# Nanobody design against a bacterial SH3b domain-containing protein

An isoleucine on a surface loop marked the site on this bacterial SH3b domain-containing protein, where both CDR1 and CDR3 of the starting nanobody met it. All structures and outcomes here were computed, not measured: each change in binding reflects how a structure prediction rated that variant's interface.

Target: MPRAFRGAFLAALLTLTIATPVMATSGPGCLVVVNVASNDALNMRARPSANARIVDVLPPQTHGIIHLDGACQPAGAPWASRWCPVTHYNGDRTIKGWVKARFVRDSDCP

Starting nanobody: DVQLQASGGGSVQAGGSLRLSCVASQNIDRLLEMGWYRQVPGSQRERVALIVRESLLYAGSVEGRFTISRDNAKNSIYLQMNNLKPEDSAVYYCRAIKDGEYWGQGTQVTVSS

In silico complex, binder last:
Amino acid sequence: MPRAFRGAFLAALLTLTIATPVMATSGPGCLVVVNVASNDALNMRARPSANARIVDVLPPQTHGIIHLDGACQPAGAPWASRWCPVTHYNGDRTIKGWVKARFVRDSDCP
Amino acid sequence: DVQLQASGGGSVQAGGSLRLSCVASQNIDRLLEMGWYRQVPGSQRERVALIVRESLLYAGSVEGRFTISRDNAKNSIYLQMNNLKPEDSAVYYCRAIKDGEYWGQGTQVTVSS
């Protein structure tokens, strides 16, 4: 006399890898000069130091293109104390150097 | 080093004009910046007018009255000061940026009512 039946208990539960969202890293973008008076210009330096040779000057409204070349250093320091590696494009000139992070902010590249 | 010599100061009545000159010891087209600052005794130096490449930058208090210009052949910059006011009275300094900051000697401007 017959009849099997009933009752697999199952626990098939797998789910869900929660994909943590991969934050898109904003690659290096461009910068605009901030916290500099309209009648002044930001110094751009050969090295990440206020004592380094000045290699360029960046007026806040007419500086042309400032490209951020990499992370502002050092990574463990407060933002305002960091130095950012940049390339400045102004007409046919291209100059590499460093600017103090407190005087720049992110902007779209043209 | 850059040596700078400023001149052209003097006394004038309010509403008058003066022209300041600054001569550099080397070609000014090799400099990153040149400009004029002024100082009243007991205060910090104040930016008046700058030349940065093709840009001319003015303090708000002098815009429309003062004009900065350059003459590369004479290694000179100028400040034409029109409609002078008593609050324009100060010692005026020329400054240049090359690989660092260089200052000229001051020239006195005195504007009487």
């Amino acid at each position: 006399m017959p009849r099997a039946f009933r009752g697999a208990f199952l626990a098939a539960l797998l789910t869900l890898t929660i994909a943590t969202p991969v934050m898109a890293t904003s690659g290096p973008g461009c910068l605009v000069v901030v916290n500099v008076a309209s009648n002044d210009a930001l110094n751009m330096r050969a090295r990440p130091s206020a004592n380094a040779r000045i290699v360029d000057v960046l007026p806040p409204q007419t500086h042309g293109i400032i490209h951020l070349d990499g992370a502002c250093q050092p990574a463990g320091a407060p933002w305002a104390s960091r130095w950012c590696p940049v390339t400045h494009y102004n007409g046919d000139r291209t100059i590499k150097g460093w600017v103090k992070a407190r005087f720049v902010r992110d902007s779209d590249c043209p | 080093d850059v040596q700078l010599q400023a001149s052209g100061g003097g006394s004038v009545q309010a509403g008058g004009s003066l022209r300041l000159s600054c001569v550099a010891s080397q070609n000014i087209d090799r400099l990153l910046e040149m400009g004029w600052y002024r100082q009243v005794p007991g205060s910090q130096r104040e930016r008046v007018a700058l030349i940065v490449r093709e840009s001319l930058l003015y303090a708000g208090s002098v815009e429309g009255r003062f004009t900065i210009s350059r003459d590369n052949a004479k290694n000179s910059i100028y400040l034409q000061m029109n409609n002078l006011k008593p609050e324009d009275s100060a010692v005026y300094y020329c400054r240049a940026i090359k690989d660092g900051e260089y200052w000229g000697q001051g020239t006195q401007v005195t504007v009487s009512s």

Numbering runs sequentially along each chain, without an antibody numbering scheme, and all replacements were in the binder. At the start, binder Leu32 lay along the target stretch from that isoleucine, Ile54, to Val57. Binder framework residue Arg47 hydrogen-bonded to target Asn39 and formed a salt bridge with target Asp40.

1. Leu32Ile, Ala59His and Gly100Val gave a poorer predicted binder. Binder Leu32 had covered target Ile54 to Val57, while Ala59 in CDR2 and Gly100 in CDR3 only grazed the target. The variant had no reliable pose, so the altered branching at 32 could not be separated from the added bulk elsewhere.

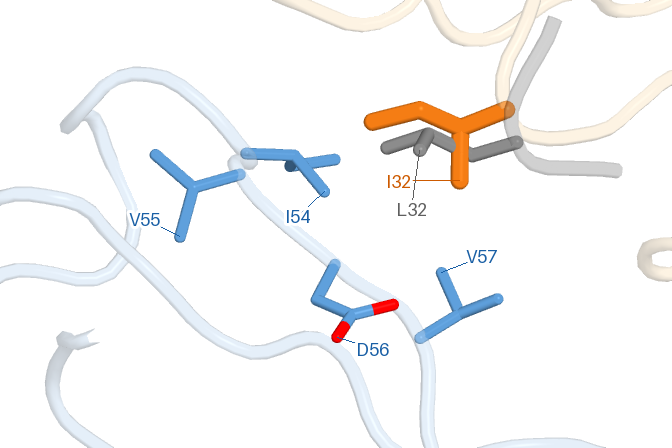
Leu32Ile beside target Ile54 to Val57, with the old side chain gray, the new one orange and target residues blue. The close-ups each come from a single predicted structure, whose polar contacts are dashed; the text goes by what most predictions agree on, which may be fewer bonds.

2. With Leu32Arg and Arg53Leu, the predicted effect was strongly negative. Binder Arg53 in CDR2 had formed a salt bridge with target Asp56, which leucine cannot do, and arginine at 32 brought charge to a largely nonpolar patch. Either could explain why no dependable complex emerged.

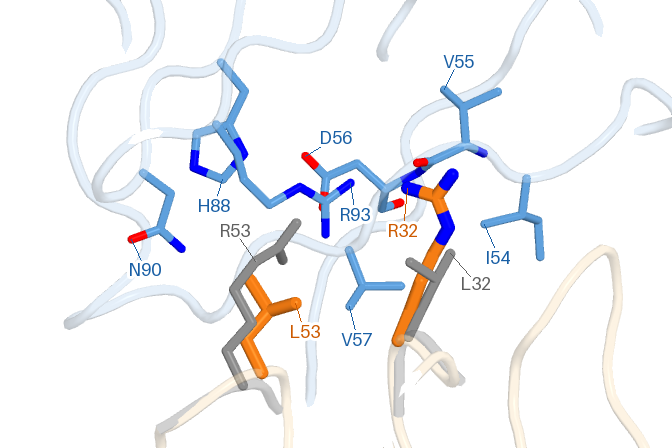
Leu32Arg and Arg53Leu overlaid on the earlier pose, near target Ile54 to Val57 and Arg93.

3. Arg53Tyr and Ser55Val were computed to be favorable, and the variant became the running best. Binder Arg53 had paired with target Asp56 but sat close to the like charge of target Arg93. Tyrosine hydrogen-bonded to the aspartate and packed against the arginine, plausibly relieving repulsion. Binder position 55 traded a hydrogen bond to target Thr62 for packing against it, and binder Arg47 gained a hydrogen bond to target Asn39.

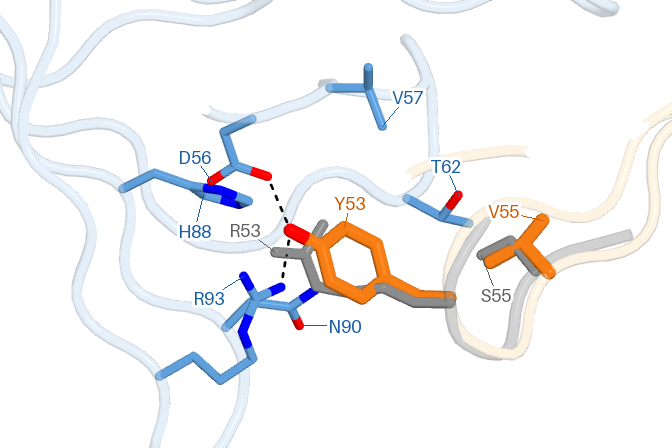
Arg53Tyr and Ser55Val with target Asp56, Thr62 and Arg93.

4. Leu32Phe and Val52Ser made a much poorer predicted binder, whose placement was uncertain. Binder Val52 in CDR2 had rested against target Pro59, and serine offers less nonpolar surface. A rigid ring at 32 may also have fitted badly along target Ile54 to Val57.

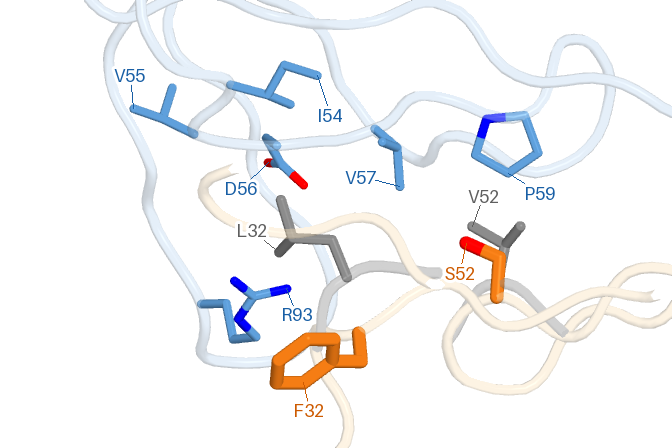
Leu32Phe and Val52Ser superimposed on the earlier pose, with target Ile54 to Val57 and Pro59.

5. The predicted effect of Glu33Arg, Tyr53Asn and Ala59Tyr was sharply negative, with no trustworthy pose. Asparagine was probably too short to replace the contacts of binder Tyr53 with target Asp56 and Arg93. The other replacements reversed a charge near target Ala41 and Val57 and added bulk near target Asn39.

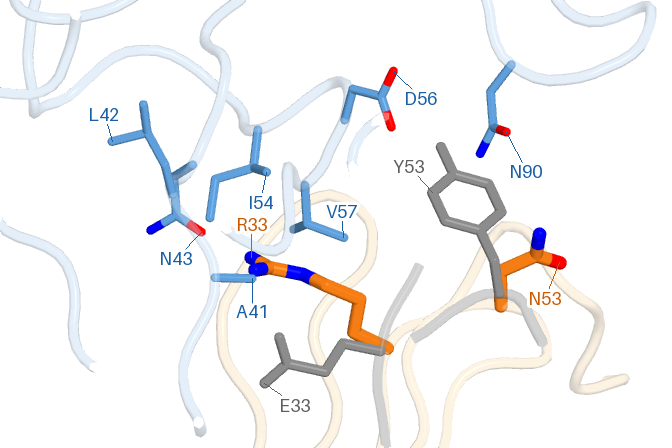
Tyr53Asn and Glu33Arg overlaid on the earlier pose, near target Ala41, Asp56 and Val57.

6. Tyr58His, Lys98Arg and Asp99Gln were computed to be highly unfavorable. Binder Tyr58 and Lys98 had been marginal contacts, whereas Asp99 in CDR3 lay against target Arg53 and shared a backbone hydrogen bond with target Ile54. Losing the negative charge beside that arginine may have mattered, but no settled pose was available to show it.

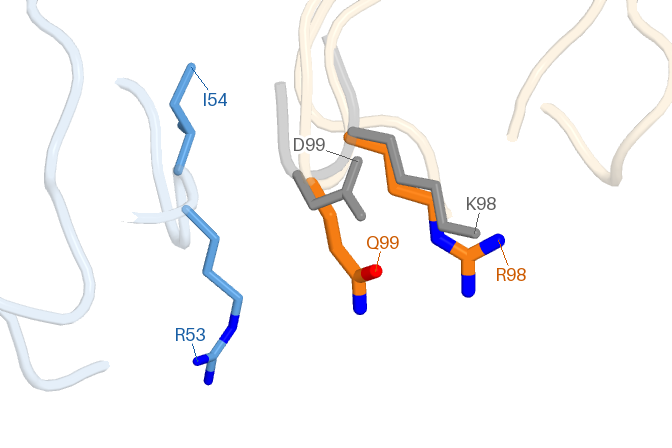
Asp99Gln and Lys98Arg placed on the earlier pose, beside target Arg53 and Ile54.

7. Tyr53Phe, Ile97Gln and Asp99Glu had a large negative predicted effect and left the pose unresolved. Phenylalanine lacked the hydroxyl for bonding to target Asp56, and glutamine put a polar group where binder Ile97 had packed against target Ile54 and Val57. Keeping an acid at 99 did not save the combination.

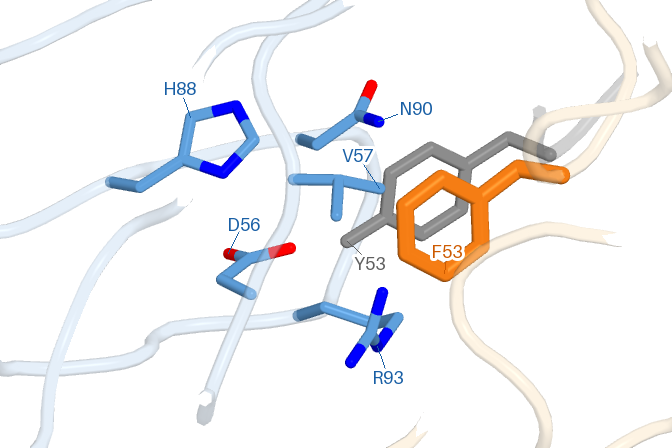
Tyr53Phe overlaid on the earlier pose, with target Asp56 and Arg93.

8. Ala59Thr, Ile97Val and Asp99Asn produced a far poorer predicted binder that could not be docked with confidence. Each change was chemically modest. Valine shortened the side chain touching target Ile54 and Val57, asparagine removed the charge beside target Arg53, and threonine enlarged a slight contact with target Asn39.

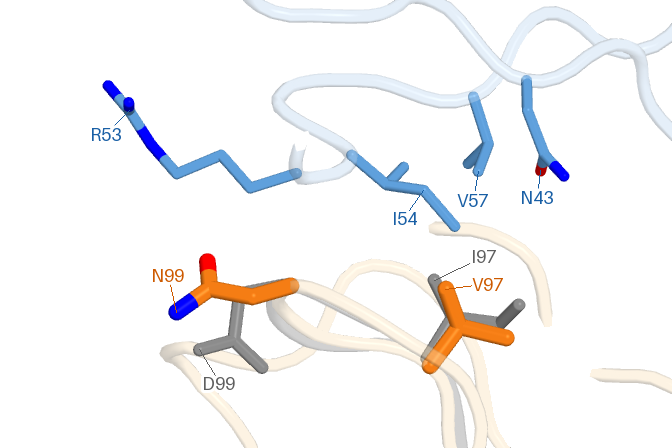
Ile97Val and Asp99Asn superimposed on the earlier pose, near target Arg53, Ile54 and Val57.

9. Ile97Leu with Asp99Tyr was computed to be very unfavorable, again without a credible pose. Leucine kept position 97 nonpolar but changed its shape, while tyrosine was much larger than the aspartate. Either might have disturbed the backbone pairing of CDR3 with target Ile54.

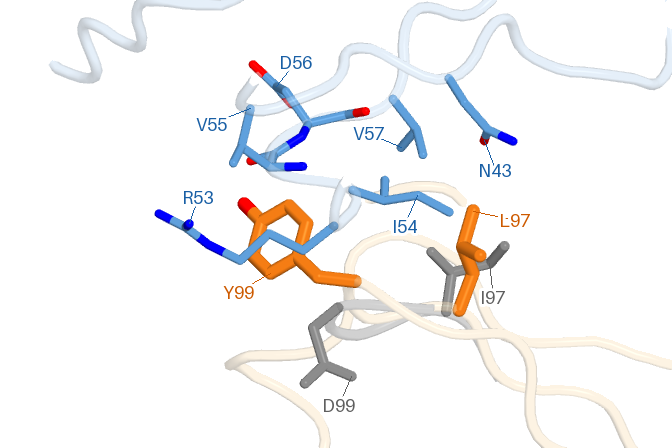
Asp99Tyr and Ile97Leu placed on the earlier pose, with target Arg53, Ile54 and Val57.

10. For Leu32Gln and Tyr53Phe, the predicted effect was heavily negative and the binding mode unclear. Both affected residues that had touched target Asp56: binder position 32 became polar, and position 53 lost its hydrogen-bonding group. Their separate costs remained unknown.

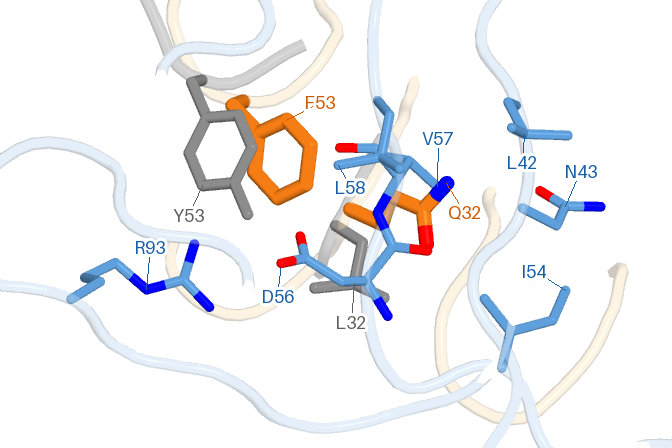
Tyr53Phe and Leu32Gln overlaid on the earlier pose, beside target Ile54, Asp56, Val57 and Arg93.

11. Leu57Met and Gly100Asp yielded a better predicted binder, which took over as the running best. The flexible methionine in CDR2 kept leucine's contact with target Asn39 and also reached target Pro59. Binder Asp100, like the glycine before it, only brushed target Ile54, so the contacts did not explain any contribution from it.

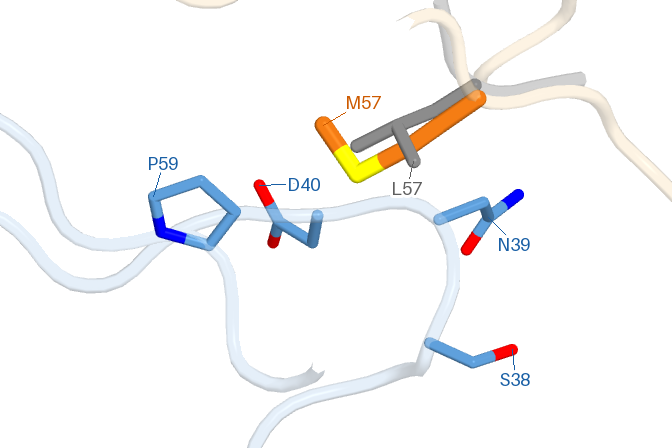
Leu57Met with target Asn39 and Pro59.

12. Leu32Val, Met57Thr and Lys98Leu were computed to be strongly unfavorable, and no convincing complex formed. Shorter, branched side chains may have fallen short of target Ile54 to Val57 from binder position 32, and of target Asn39 and Pro59 from position 57. Binder Lys98 had had little contact to lose.

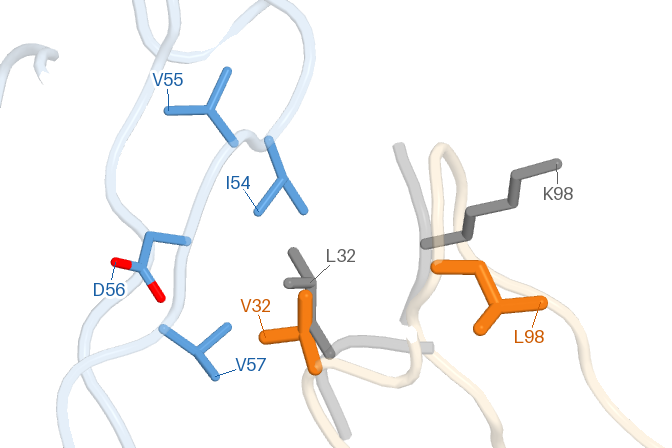
Leu32Val and Lys98Leu superimposed on the earlier pose, near target Ile54 to Val57.

13. Leu50Pro and Ala59Ser gave a much poorer predicted binder with no reliable pose. Both binder residues had only skimmed the target's Asn39 loop, so lost contacts explained little. Proline removes a backbone hydrogen-bond donor and may have distorted the base of CDR2.

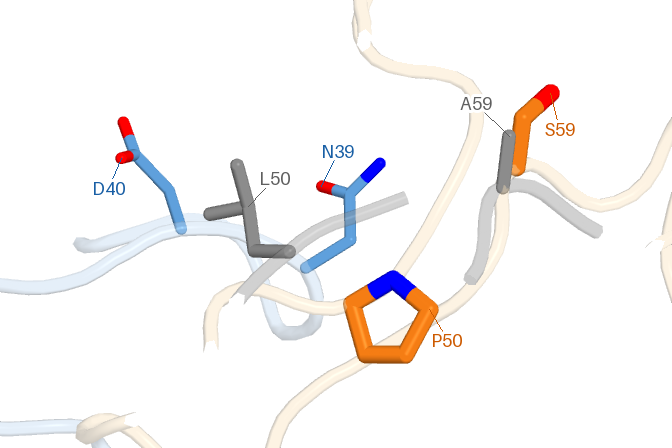
Leu50Pro and Ala59Ser placed on the earlier pose, beside target Asn39 and Asp40.

14. The predicted effect of Glu33Ala, Met57Leu and Glu101Tyr was positive, making this the running best. Binder Glu101 in CDR3 had made no steady contact, but tyrosine hydrogen-bonded to target Asn43 and packed against target Ile54. That was a plausible source of the gain, though it was not tested alone. Binder Ala33 made no lasting contact, and the restored Leu57 touched target Asn39 but not Pro59. Binder Val55 now met that proline, and Arg47 gained a backbone hydrogen bond to target Asn39.

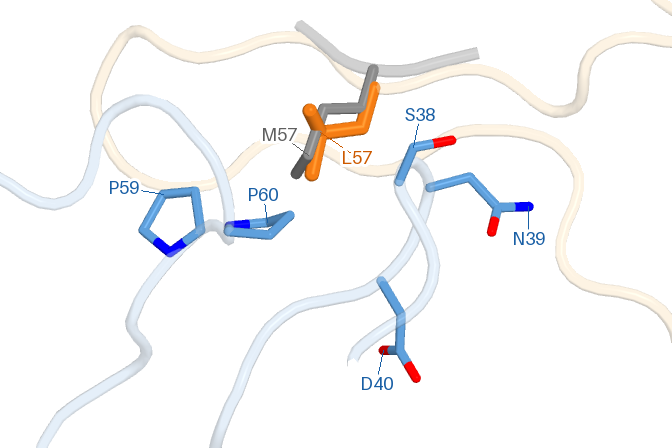
Met57Leu with target Asn39 and Pro59.

15. Tyr53Asn and Tyr101Ser were computed to be highly unfavorable, leaving the pose in doubt. Both new side chains could still form hydrogen bonds, but probably lacked the reach to meet target Asp56 and Asn43. Serine also gave up the ring that had covered target Ile54.

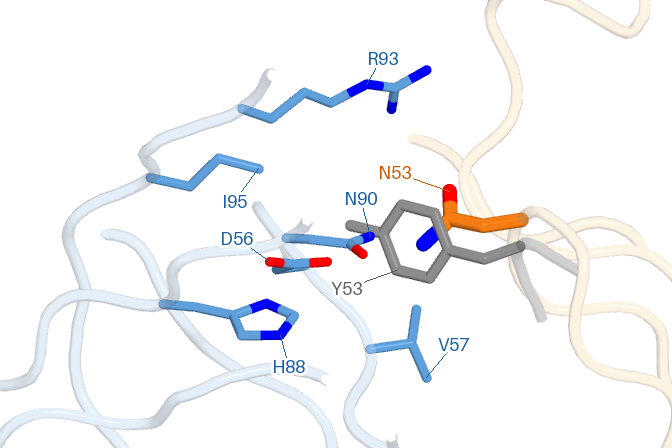
Tyr53Asn with target Asp56 and Arg93.

16. Tyr53Arg, Leu57Ile and Tyr58Ile made a far poorer predicted binder. Arginine regained the salt bridge to target Asp56 but pressed against the positively charged target Arg93, consistent with the repulsion inferred in variant 3. The isoleucines kept their predecessors' contacts with target Asn39, although they could have contributed to the loss. Binder Asp99 picked up contact with target Arg53.

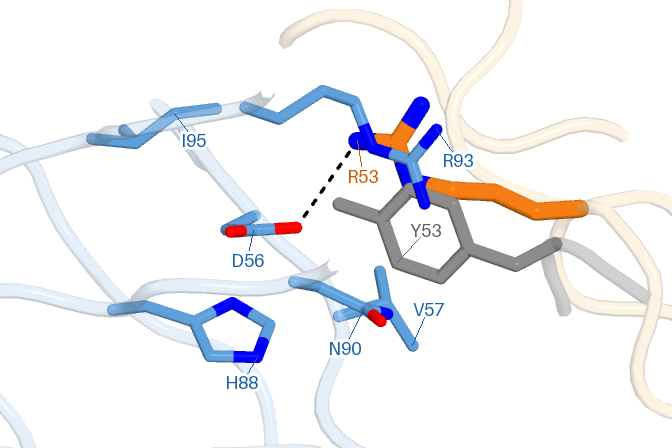
Tyr53Arg near target Asp56 and Arg93.

17. Tyr58Gly and Asp100Gly had a strongly negative predicted effect. Both positions stayed at the fringe of the interface, and binder Asp99 gained contact with target Arg53. However, binder Arg47 lost a backbone hydrogen bond to target Asn39, and binder Val55 left target Pro59. The glycines may have loosened the loops that positioned those contacts.

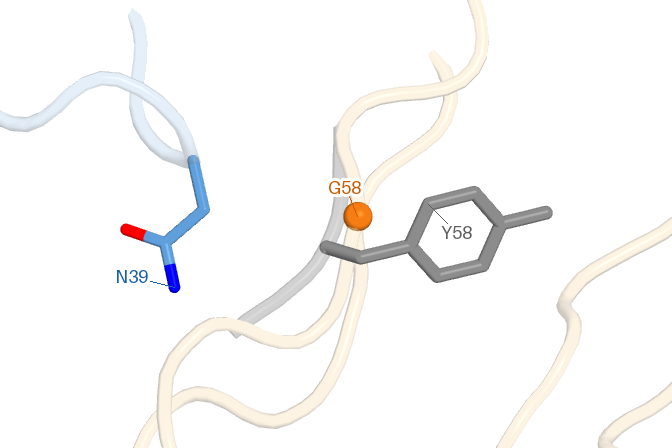
Tyr58Gly beside target Asn39.

18. Leu32Ile with Asp100Ile was computed to be very unfavorable. Binder Ile32 still lay along target Ile54 to Val57, and Ile100 remained a glancing contact. Binder Arg47 lost a backbone hydrogen bond to target Asn39, but the contacts at the replaced positions did not account for so large a decline.

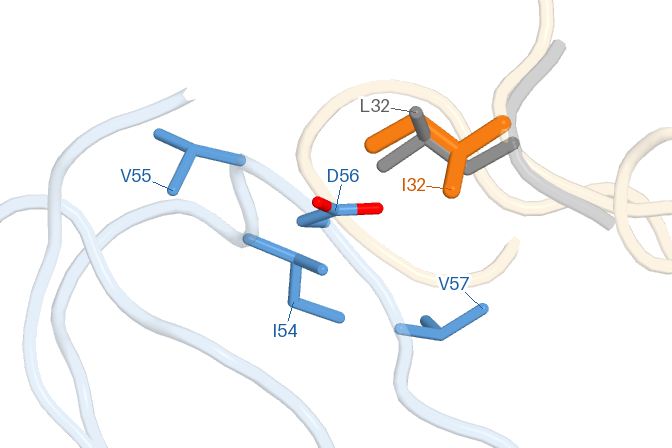
Leu32Ile against target Ile54 to Val57.

19. Val52Ile and Asp99Tyr resulted in a much poorer predicted binder with no dependable pose. Isoleucine may have crowded the space that binder Val52 filled against target Val57 and Pro59. Tyrosine at 99, also present in variant 9, may have upset the backbone hydrogen bond to target Ile54.

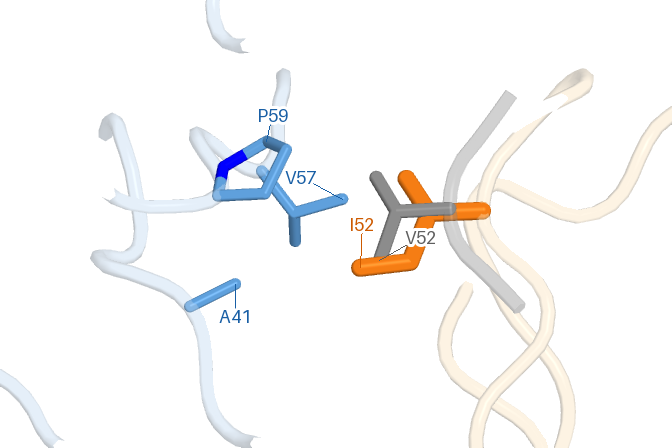
Val52Ile with target Ala41, Val57 and Pro59.

Variant 14 was the best overall, a far better predicted binder than the start, with a confidently modelled interface. It carried Glu33Ala, Arg53Tyr, Ser55Val, Gly100Asp and Glu101Tyr.

Final nanobody: DVQLQASGGGSVQAGGSLRLSCVASQNIDRLLAMGWYRQVPGSQRERVALIVYEVLLYAGSVEGRFTISRDNAKNSIYLQMNNLKPEDSAVYYCRAIKDDYYWGQGTQVTVSS

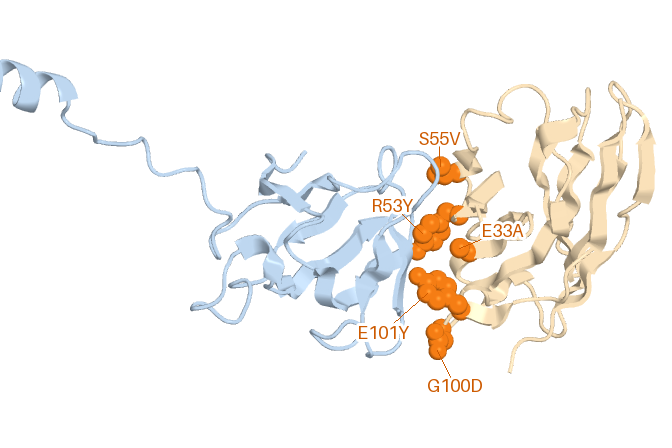
The final complex, with the target pale blue, the binder pale orange and side chains that differ from the start as orange spheres.

The predictions favored nonpolar side chains along target Ile54 to Pro59: binder Leu32, Val52, Val55 and Ile97. They favored tyrosine at binder 53, offering a neutral hydrogen-bond donor to target Asp56, and at 101, reaching target Asn43 while covering Ile54. Binder Asp99 supplied backbone pairing with target Ile54, and aspartate was retained at 100. At the target's Asn39 and Asp40 loop, binder Arg47, which was never varied, supplied charge and hydrogen bonds, while Leu50 and leucine or methionine at 57 supplied packing.

The predictions argued against positive charge next to target Arg93, small polar side chains in place of those tyrosines, proline at binder 50 and paired glycines at 58 and 100. Every variant that altered binder 32, 52, 59, 97 or 99 was a poorer predicted binder, even with conservative replacements. Because replacements always came in groups, these preferences are inferences from combinations.